# Substitutions at the interface between a nanobody and HspQ

The target is the heat shock protein HspQ from Alphaproteobacteria.

Target sequence: MQFSETKFYIGQIINHKRFNYRGVIIDVDLSYSGTEEWYLKMAKSKPSKEQPWYYVIVNNSEIETYVAESNINIDRTGLPINHPQIYTYFDDLTSEGYILKNNNLT

Starting nanobody, numbered sequentially along the chain: QVQLQESGGGLVQAGGSLRLSCAASGGTSSIFMTAWFRQAPGKAREFAAGISFNGGYIDYEDSVKGRFTISRDNAKNTMYLQMNSLKPEDTAVYYCAAAKSLYAFGVTGEEDYDYWGKGTQVTVSS

Predicted structure:
């Protein structure tokens, strides 16, 4: 039985601890849901599968990532995210992060 | 369709300096990571230095720390390797590599990189 409370939420701006990029969370899995092949190709640290994993669109890029909760922190800058898909997911930036487009605030 | 072209290699005396360039073209907007690998005669190709697309992550192999400096010029899609205090053991073919995948946590293995240049020879004479 592995329930995780998530530390972060959809629309929250985060910083990746290792690569020092900013991004905004667009979706979350409560545990790792990728393939075993992909996981085994991960760095030697191999973050636990039994934690939340987040889909993130990356600031100043066209990039999307899939990252373990243990590898990210809350963004401390408060600056907007520049990504061509930002309007696909979100409306405006608030003190709590981005708000999901079309009232889907869940 | 990412294409990588190295330049700046050559012959230099020990203690000298060289600056390598890696120009990237085609499909470059999704490149997450770029790196230099080198292959000395009779040895496997090994990681030398790497830099993320935004410069926020930089890593060096221990043997080059303090002597080599990696950098990027984002406007030109070009990565550089400044090599100072060169030693004969730095003699190798230097390869530029790039990765578009962000799902790999490794950045020092050949398998972590999707695109490769043809290499440029660096020869350090004693």
């Amino acid at each position: 039985m592995q329930f995780s409370e998530t530390k972060f939420y959809i629309g929250q701006i985060i910083n990746h601890k290792r690569f020092n990029y900013r991004g905004v969370i667009i979706d979350v899995d409560l545990s790792y849901s990728g393939t075993e092949e992909w996981y085994l190709k991960m760095a030697k640290s191999k973050p636990s599968k039994e934690q939340p994993w987040y889909y993130v669109i990356v600031n100043n890029s066209e990039i999307e990532t899939y990252v373990a909760e243990s590898n990210i922190n809350i963004d401390r800058t408060g600056l907007p995210i520049n990504h061509p898909q930002i309007y696909t997911y979100f409306d405006d930036l608030t003190s709590e992060g981005y708000i999901l487009k079309n009232n889907n605030l869940t | 369709q990412v294409q990588l072209q190295e330049s700046g290699g050559g012959l230099v005396q020990a203690g000298g300096s060289l600056r390598l360039s890696c120009a990237a073209s085609g499909g470059t907007s999704s490149i997450f990571m770029t790196a230099w690998f080198r292959q000395a005669p009779g040895k496997a190709r090994e990681f030398a230095a790497g830099i993320s697309f935004n410069g926020g992550y930089i890593d060096y192999e221990d043997s080059v720390k303090g002597r080599f400096t990696i950098s990027r010029d984002n406007a030109k899609n070009t990565m550089y390797l400044q090599m100072n205090s060169l030693k004969p053991e730095d003699t190798a073919v230097y390869y530029c590599a790039a990765a578009k995948s962000l799902y790999a946590f490794g950045v020092t293995g050949e398998e972590d990189y999707d695109y490769w240049g043809k290499g440029t020879q660096v020869t350090v004479s004693s």

All structures and outcomes described here are computed, with effects on binding inferred from predicted complexes rather than measured.

## CDR3 and the neighboring loops

The first mutant combines S29R in CDR1 with S101G, L102G and F105D in CDR3. In the starting binder, Ser29 hydrogen-bonds to the target's Glu62 and Ser101 has no stable contact, while Leu102 lies against the target's Ile63 and Thr65, and Phe105 forms a backbone hydrogen bond with its Arg18. The calculation favors the combination, which becomes the best design so far.

Arg29 adds a salt bridge and backbone pairing with the target's Glu62, Gly101 grazes its Ile63, and Gly102 bonds through the backbone to its Thr65. Asp105 settles against the target's Arg18 and Ala43, hydrogen-bonding to the backbone of Lys44 and Ser45 and to the Ser45 side chain. The binder's Glu111 and Asp112 also gain salt bridges to the target's Lys44. This polar network plausibly explains the gain, although no single substitution can be credited.

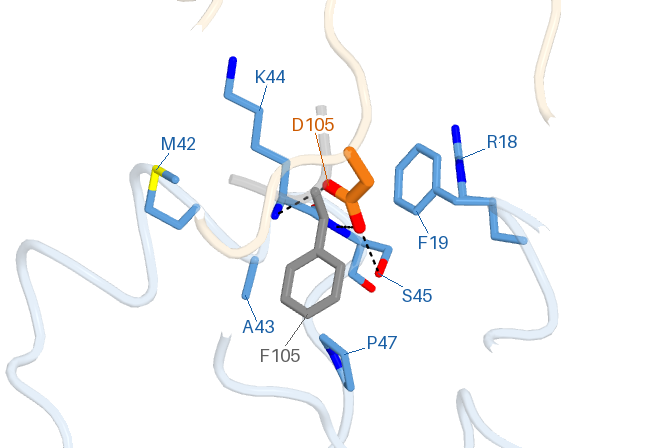
F105D beside the target's Arg18, Ala43, Lys44 and Ser45, with the old side chain in gray, the new one in orange and target residues in blue. Throughout, dashed lines are the polar contacts of just the one model drawn; the discussion ignores those that don't recur across predictions.

G102Y places an aromatic ring where the binder's glycine bonds to the target's Thr65. The calculation is essentially indifferent, and Gly102 stays. Tyrosine rests against the target's Phe19 and Thr65 without the backbone bond, so packing may compensate for the lost polar contact.

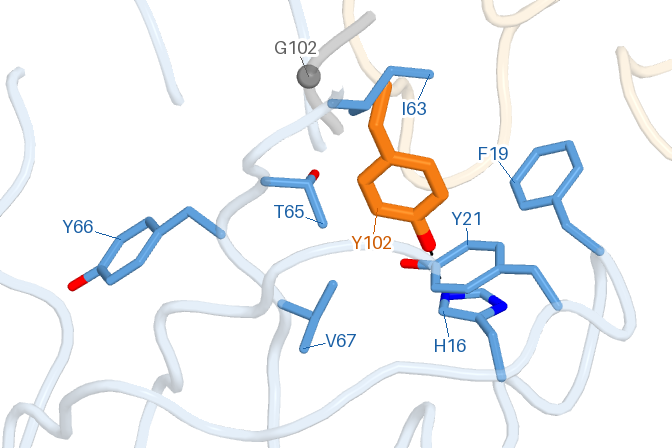
G102Y with the target's Phe19, Tyr21, Ile63 and Thr65.

The next mutant carries S30R, G56R, G102A and D112E. The binder's Ser30 only brushes the target's Ile63; Gly56 and Gly102 make backbone hydrogen bonds to the target's Asn20 and Thr65, respectively, and Asp112 pairs with its Lys44. The set is strongly disfavored by the calculation and is discarded. No reliable binding arrangement emerges, so the cause cannot be traced.

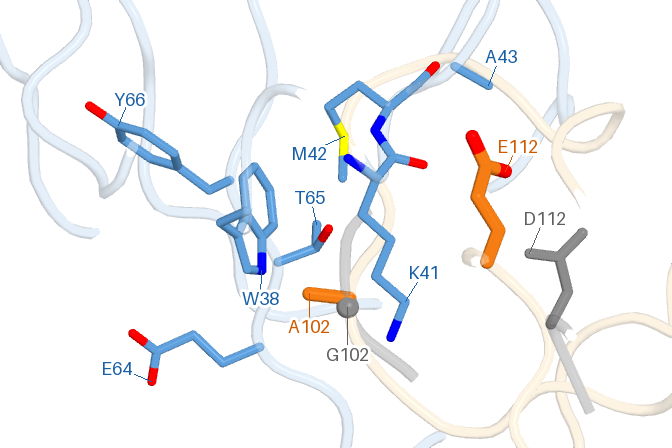
G102A and D112E with target residues including Lys41, Met42 and Thr65.

D105L replaces the binder's aspartate, which is hydrogen-bonded to the target's Lys44 and Ser45, with a nonpolar residue of similar size. The calculation disfavors it, and Asp105 is retained. Leucine instead packs and pairs its backbone with the target's Met42, while the binder's Glu111 and Asp112 lose their salt bridges. The carboxylate, which can accept hydrogen bonds from backbone amides, therefore seems to hold this part of CDR3 in place.

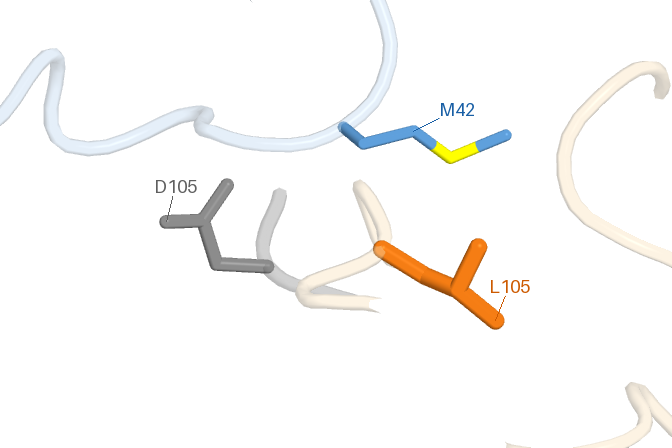
D105L near the target's Met42, with the old binder superimposed on the new pose.

F53Q, G102I, D105T and G106S are then introduced together. The binder's Phe53 covers the target's Tyr21 and Val58, Gly102 bonds to its Thr65, Asp105 engages its Lys44–Ser45 segment, and Gly106 skims its Arg18 and Lys44. This mutant is heavily disfavored and is set aside. Its placement on the target is too uncertain to interpret, though removing both an aromatic contact and the carboxylate could be costly.

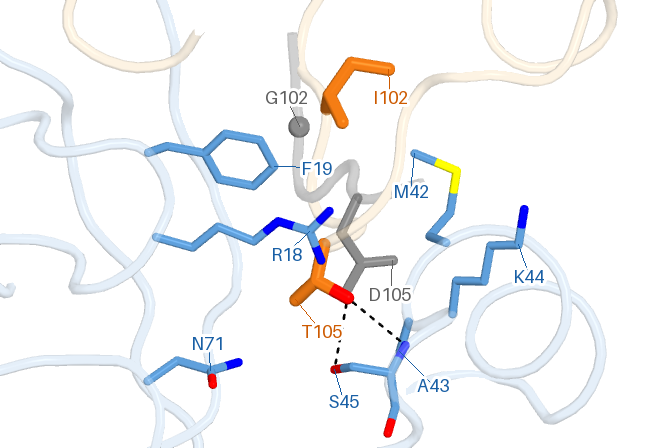
D105T and G102I with target residues including Arg18, Phe19, Lys44 and Ser45.

A104G removes a binder methyl group in marginal contact with the target's Phe19 and Met42. The substitution is favored by the calculation and joins the best design so far. Gly104 only grazes the target's Met42, and the binder's Asp105 stops packing against the target's Ser45 while keeping its hydrogen bonds there. The contacts do not explain the gain; glycine may let the loop bend more comfortably.

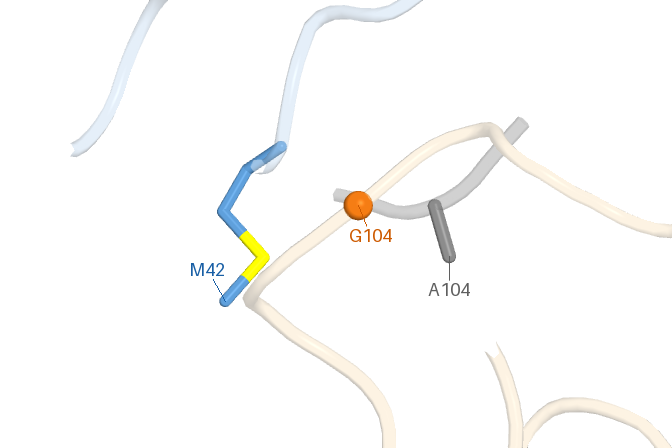
A104G next to the target's Met42.

## CDR2 and the aromatic position in CDR3

In CDR2, N54L changes a binder asparagine that hydrogen-bonds to the backbone of the target's Asn20. The calculation strongly disfavors this single substitution, so Asn54 stays. The complex can no longer be modelled with confidence. Leucine is close to asparagine in size but has no hydrogen-bonding side chain, suggesting that the amide helps position the loop.

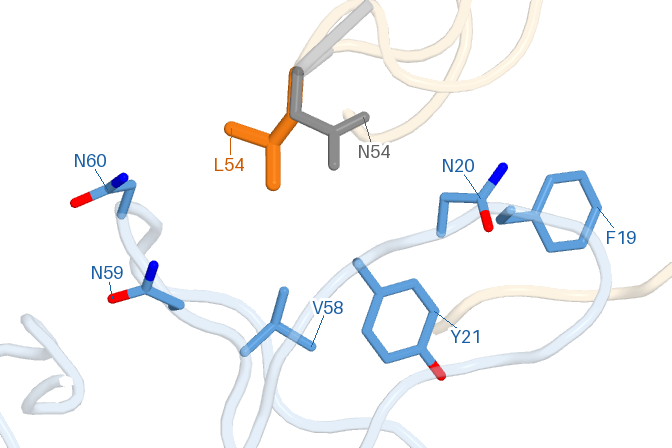
N54L among the target's Asn20, Tyr21, Val58 and Asn60.

Another mutant combines R29S, T34M, Y103F and D105F. The binder's Arg29 pairs with the target's Glu62, Thr34 has no persistent contact, Tyr103 rests on the target's Met42, and Asp105 bonds to its Lys44 and Ser45. The calculation weighs heavily against the group, and none of it is kept.

Ser29 hydrogen-bonds to the target's Glu62 without a salt bridge, and Met34 makes no lasting contact. Phe103 lies against the target's Trp38, Met42 and Tyr66. Phe105 keeps backbone bonds to the target's Arg18 and Met42 but loses those to Lys44 and Ser45. That loss echoes D105L and probably contributes, though it is not isolated here.

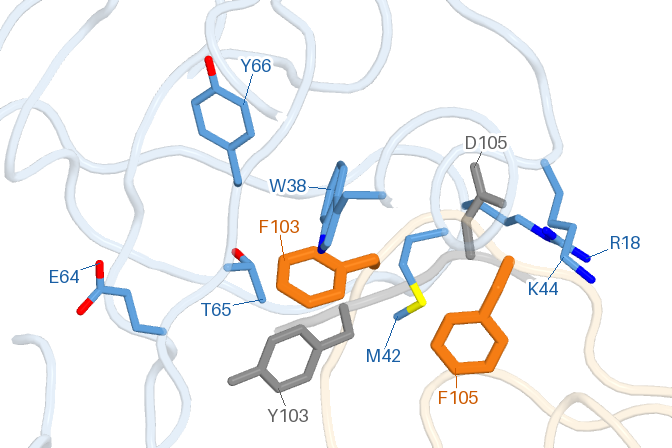
D105F and Y103F with the target's Arg18, Trp38, Met42, Lys44 and Tyr66.

S30Q, N54D, Y103R and D112E follow as one mutant. The binder's Ser30 lightly contacts the target's Glu62 and Ile63, Asn54 bonds to its Asn20 backbone, Tyr103 leans on its Met42, and Asp112 pairs with its Lys44. Disfavored by the calculation, the mutant is dropped. Glu112 preserves the salt bridge and the binder's Met33 gains contact with the target's Phe19, but Gln30, Asp54 and Arg103 merely brush the target's Ile63, Tyr21 and Met42, respectively. The missing amide bond and aromatic packing are both plausible causes.

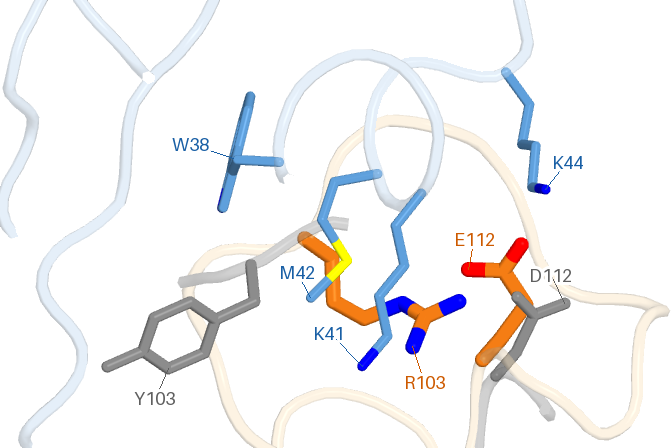
Y103R and D112E with the target's Trp38, Lys41, Met42 and Lys44.

G56K adds a long, charged side chain to a binder glycine that here has only slight contact with the target's Arg18, Phe19 and Asn20. The mutant is neither favored nor disfavored, and glycine remains. Lys56 lies along the target's Asn20, and the binder's Met33 meets the target's Phe19. There appears to be room for lysine, but it finds no acidic partner.

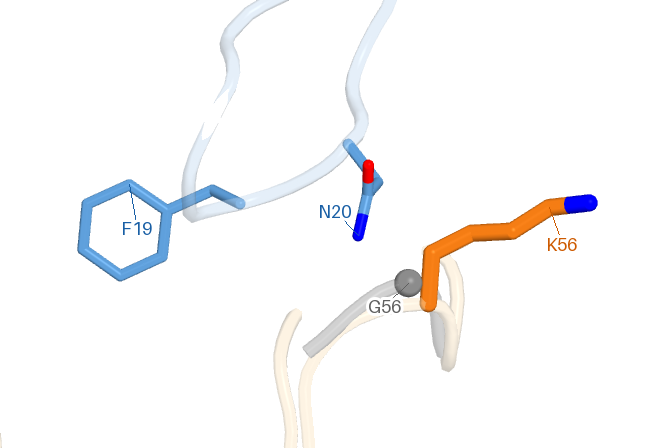
G56K beside the target's Phe19 and Asn20.

## The flanks of CDR3

A99Q alters a binder residue near the start of CDR3 that has no stable contact with the target. The calculation favors it, and Gln99 is carried forward in the best design so far. Glutamine makes no stable target contact either, so any benefit is presumably indirect, perhaps through support of the loop.

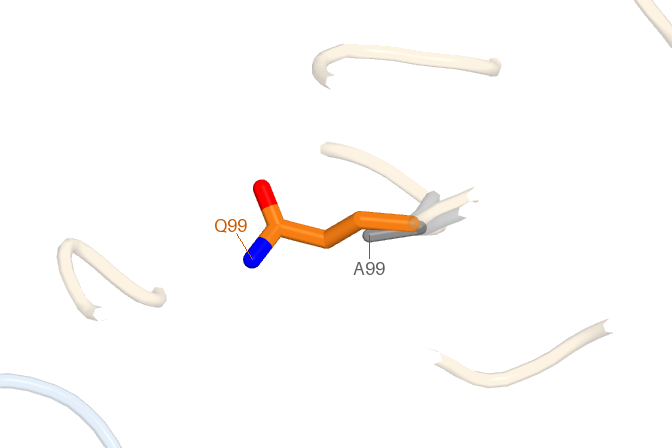
A99Q, with no target residue close enough to be drawn.

The next substitutions are S52G, N54V, Y103D and D112S. The binder's Ser52 skims the target's Phe19, Asn54 bonds to its Asn20 backbone, Tyr103 sits against its Trp38, Met42 and Thr65, and Asp112 pairs with its Lys44. The mutant is strongly disfavored and is not retained.

The binder shifts on the target. Gly52 has no lasting contact, while Val54 meets the target's Val58, Asp103 hydrogen-bonds to its His16 and Asn71, Ser112 rests on its Lys41, and Gln99 reaches its Met42. The binder's Phe53 loses its packing and Gly56 its backbone bond. Changing several anchors at once seems to dislodge CDR2, and the new contacts apparently fail to compensate.

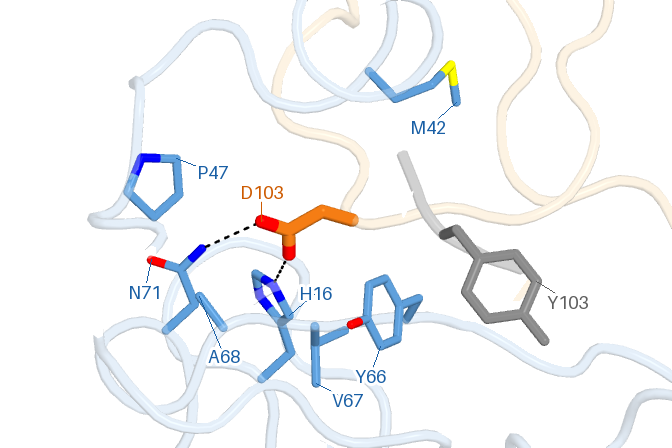
Y103D with the target's His16, Met42, Tyr66 and Asn71, the old binder being superimposed on the new pose.

E111D shortens a binder side chain that forms a salt bridge with the target's Lys44. The calculation shows no clear preference, leaving Glu111 in place. Aspartate makes the same bridge, probably because the flexible lysine can reach either acid.

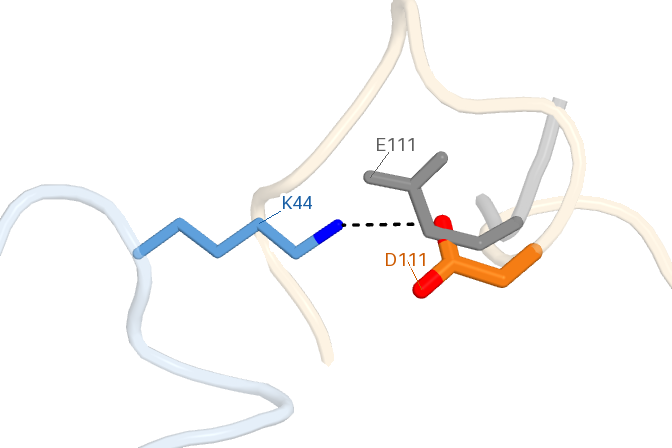
E111D beside the target's Lys44.

## Contacts around the target's Phe19 and Asn20

G56E, G101V, G106K and D112N are combined next. The binder's Gly56 bonds through its backbone to the target's Asn20, Gly101 grazes the target's Ile63, Gly106 grazes its Met42 and Lys44, and Asp112 pairs with that lysine. The calculation strongly disfavors the mutant, and the best design so far stands.

Glu56 packs and hydrogen-bonds with the target's Asn20, Val101 brushes its Glu64, and the binder's Asp105 gains packing on the target's Arg18. Lys106 lies against the target's Lys44, while Asn112 exchanges the salt bridge for a bond to the target's Lys41 backbone. Adding a positive charge and removing a negative one near the target's Lys44 may be responsible, as may the loss of glycine flexibility.

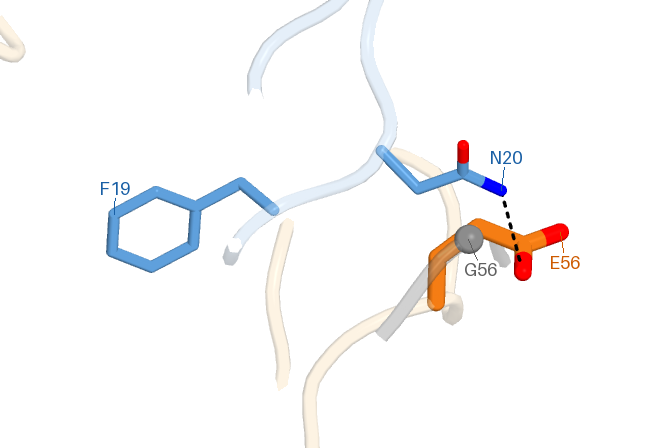
G56E beside the target's Phe19 and Asn20.

V107M lengthens a binder side chain that packs against the target's Phe19. It is disfavored by the calculation, so valine is kept. Methionine touches the same ring, and the contacts offer no explanation; a compact, branched side chain may simply fit better.

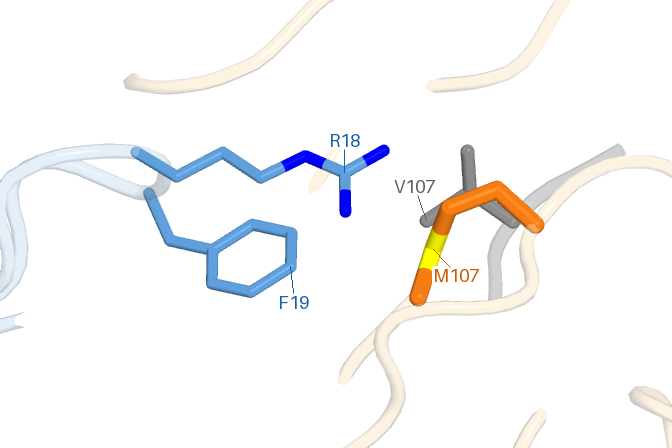
V107M with the target's Arg18 and Phe19.

G56K is now made in the design containing Gln99, where the binder's Gly56 has a backbone hydrogen bond to the target's Asn20. The calculation again registers little difference, and Gly56 remains. Lysine packs against the target's Asn20 in place of that bond, apparently an even exchange.

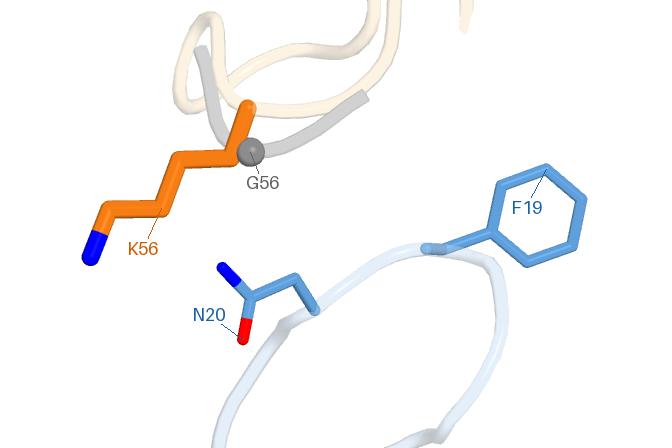
G56K in the Gln99 design, with the target's Phe19 and Asn20.

R29S, G56K, Q99R and Y103F make up a further mutant. The binder's Arg29 pairs with the target's Glu62, Gly56 bonds to its Asn20, Gln99 has no steady partner, and Tyr103 lies against its Trp38, Met42 and Thr65. The calculation disfavors the set, which is not adopted.

Ser29 retains hydrogen bonds to the target's Glu62 but not the salt bridge, Lys56 bonds and packs with its Asn20, and Arg99 remains without a partner. Phe103 trades the target's Met42 for its Tyr66, and the binder's Met33 gains contact with the target's Phe19. Since G56K alone is neutral, the cost probably lies among the other substitutions.

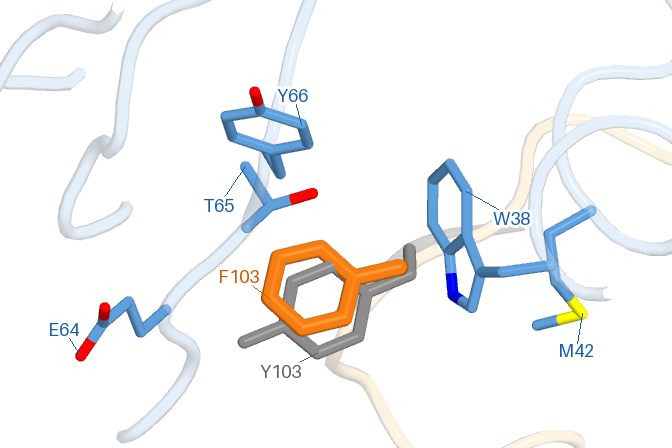
Y103F with the target's Trp38, Met42, Thr65 and Tyr66.

## What HspQ wants from a binder

The best design overall carries S29R, A99Q, S101G, L102G, A104G and F105D. It is strongly favored over the starting nanobody, and its interface is predicted with confidence.

Final sequence: QVQLQESGGGLVQAGGSLRLSCAASGGTRSIFMTAWFRQAPGKAREFAAGISFNGGYIDYEDSVKGRFTISRDNAKNTMYLQMNSLKPEDTAVYYCAAQKGGYGDGVTGEEDYDYWGKGTQVTVSS

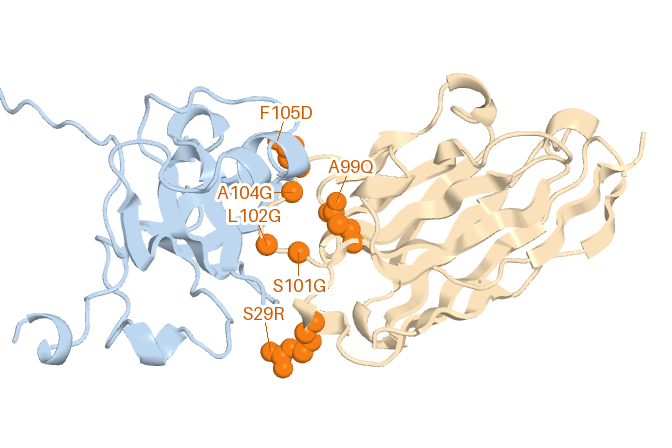
The final complex, with the target in pale blue, the binder in pale orange and side chains that differ from the start as orange spheres.

The predictions favor a binder that combines aromatic packing with well-placed polar groups. Single substitutions give the clearest support to the binder's Asp105, whose carboxylate engages the target's Lys44–Ser45 segment, and Asn54, whose amide bonds to the target's Asn20 backbone. They also favor compact Val107 against the target's Phe19, flexible Gly104 and, for less obvious reasons, Gln99.

In the modelled complex, the binder's Phe32, Phe53 and Tyr57 cover the target surface formed by Arg18, Phe19, Tyr21, Val58, Asn60 and Ile63, while its Tyr103 lies against the target's Trp38, Met42 and Thr65. The binder's Arg29 complements the target's Glu62, and acids at binder positions 111 and 112 complement the target's Lys44. These preferences are less certain, resting mainly on contacts and combined substitutions.

The calculation tolerates Lys56, Tyr102 and Asp111 in the binder without rewarding them. It argues against nonpolar replacements at binder positions 54 and 105 and against methionine at 107. More tentatively, it discourages a charged residue at binder position 103 and added positive charge beside the target's Lys44.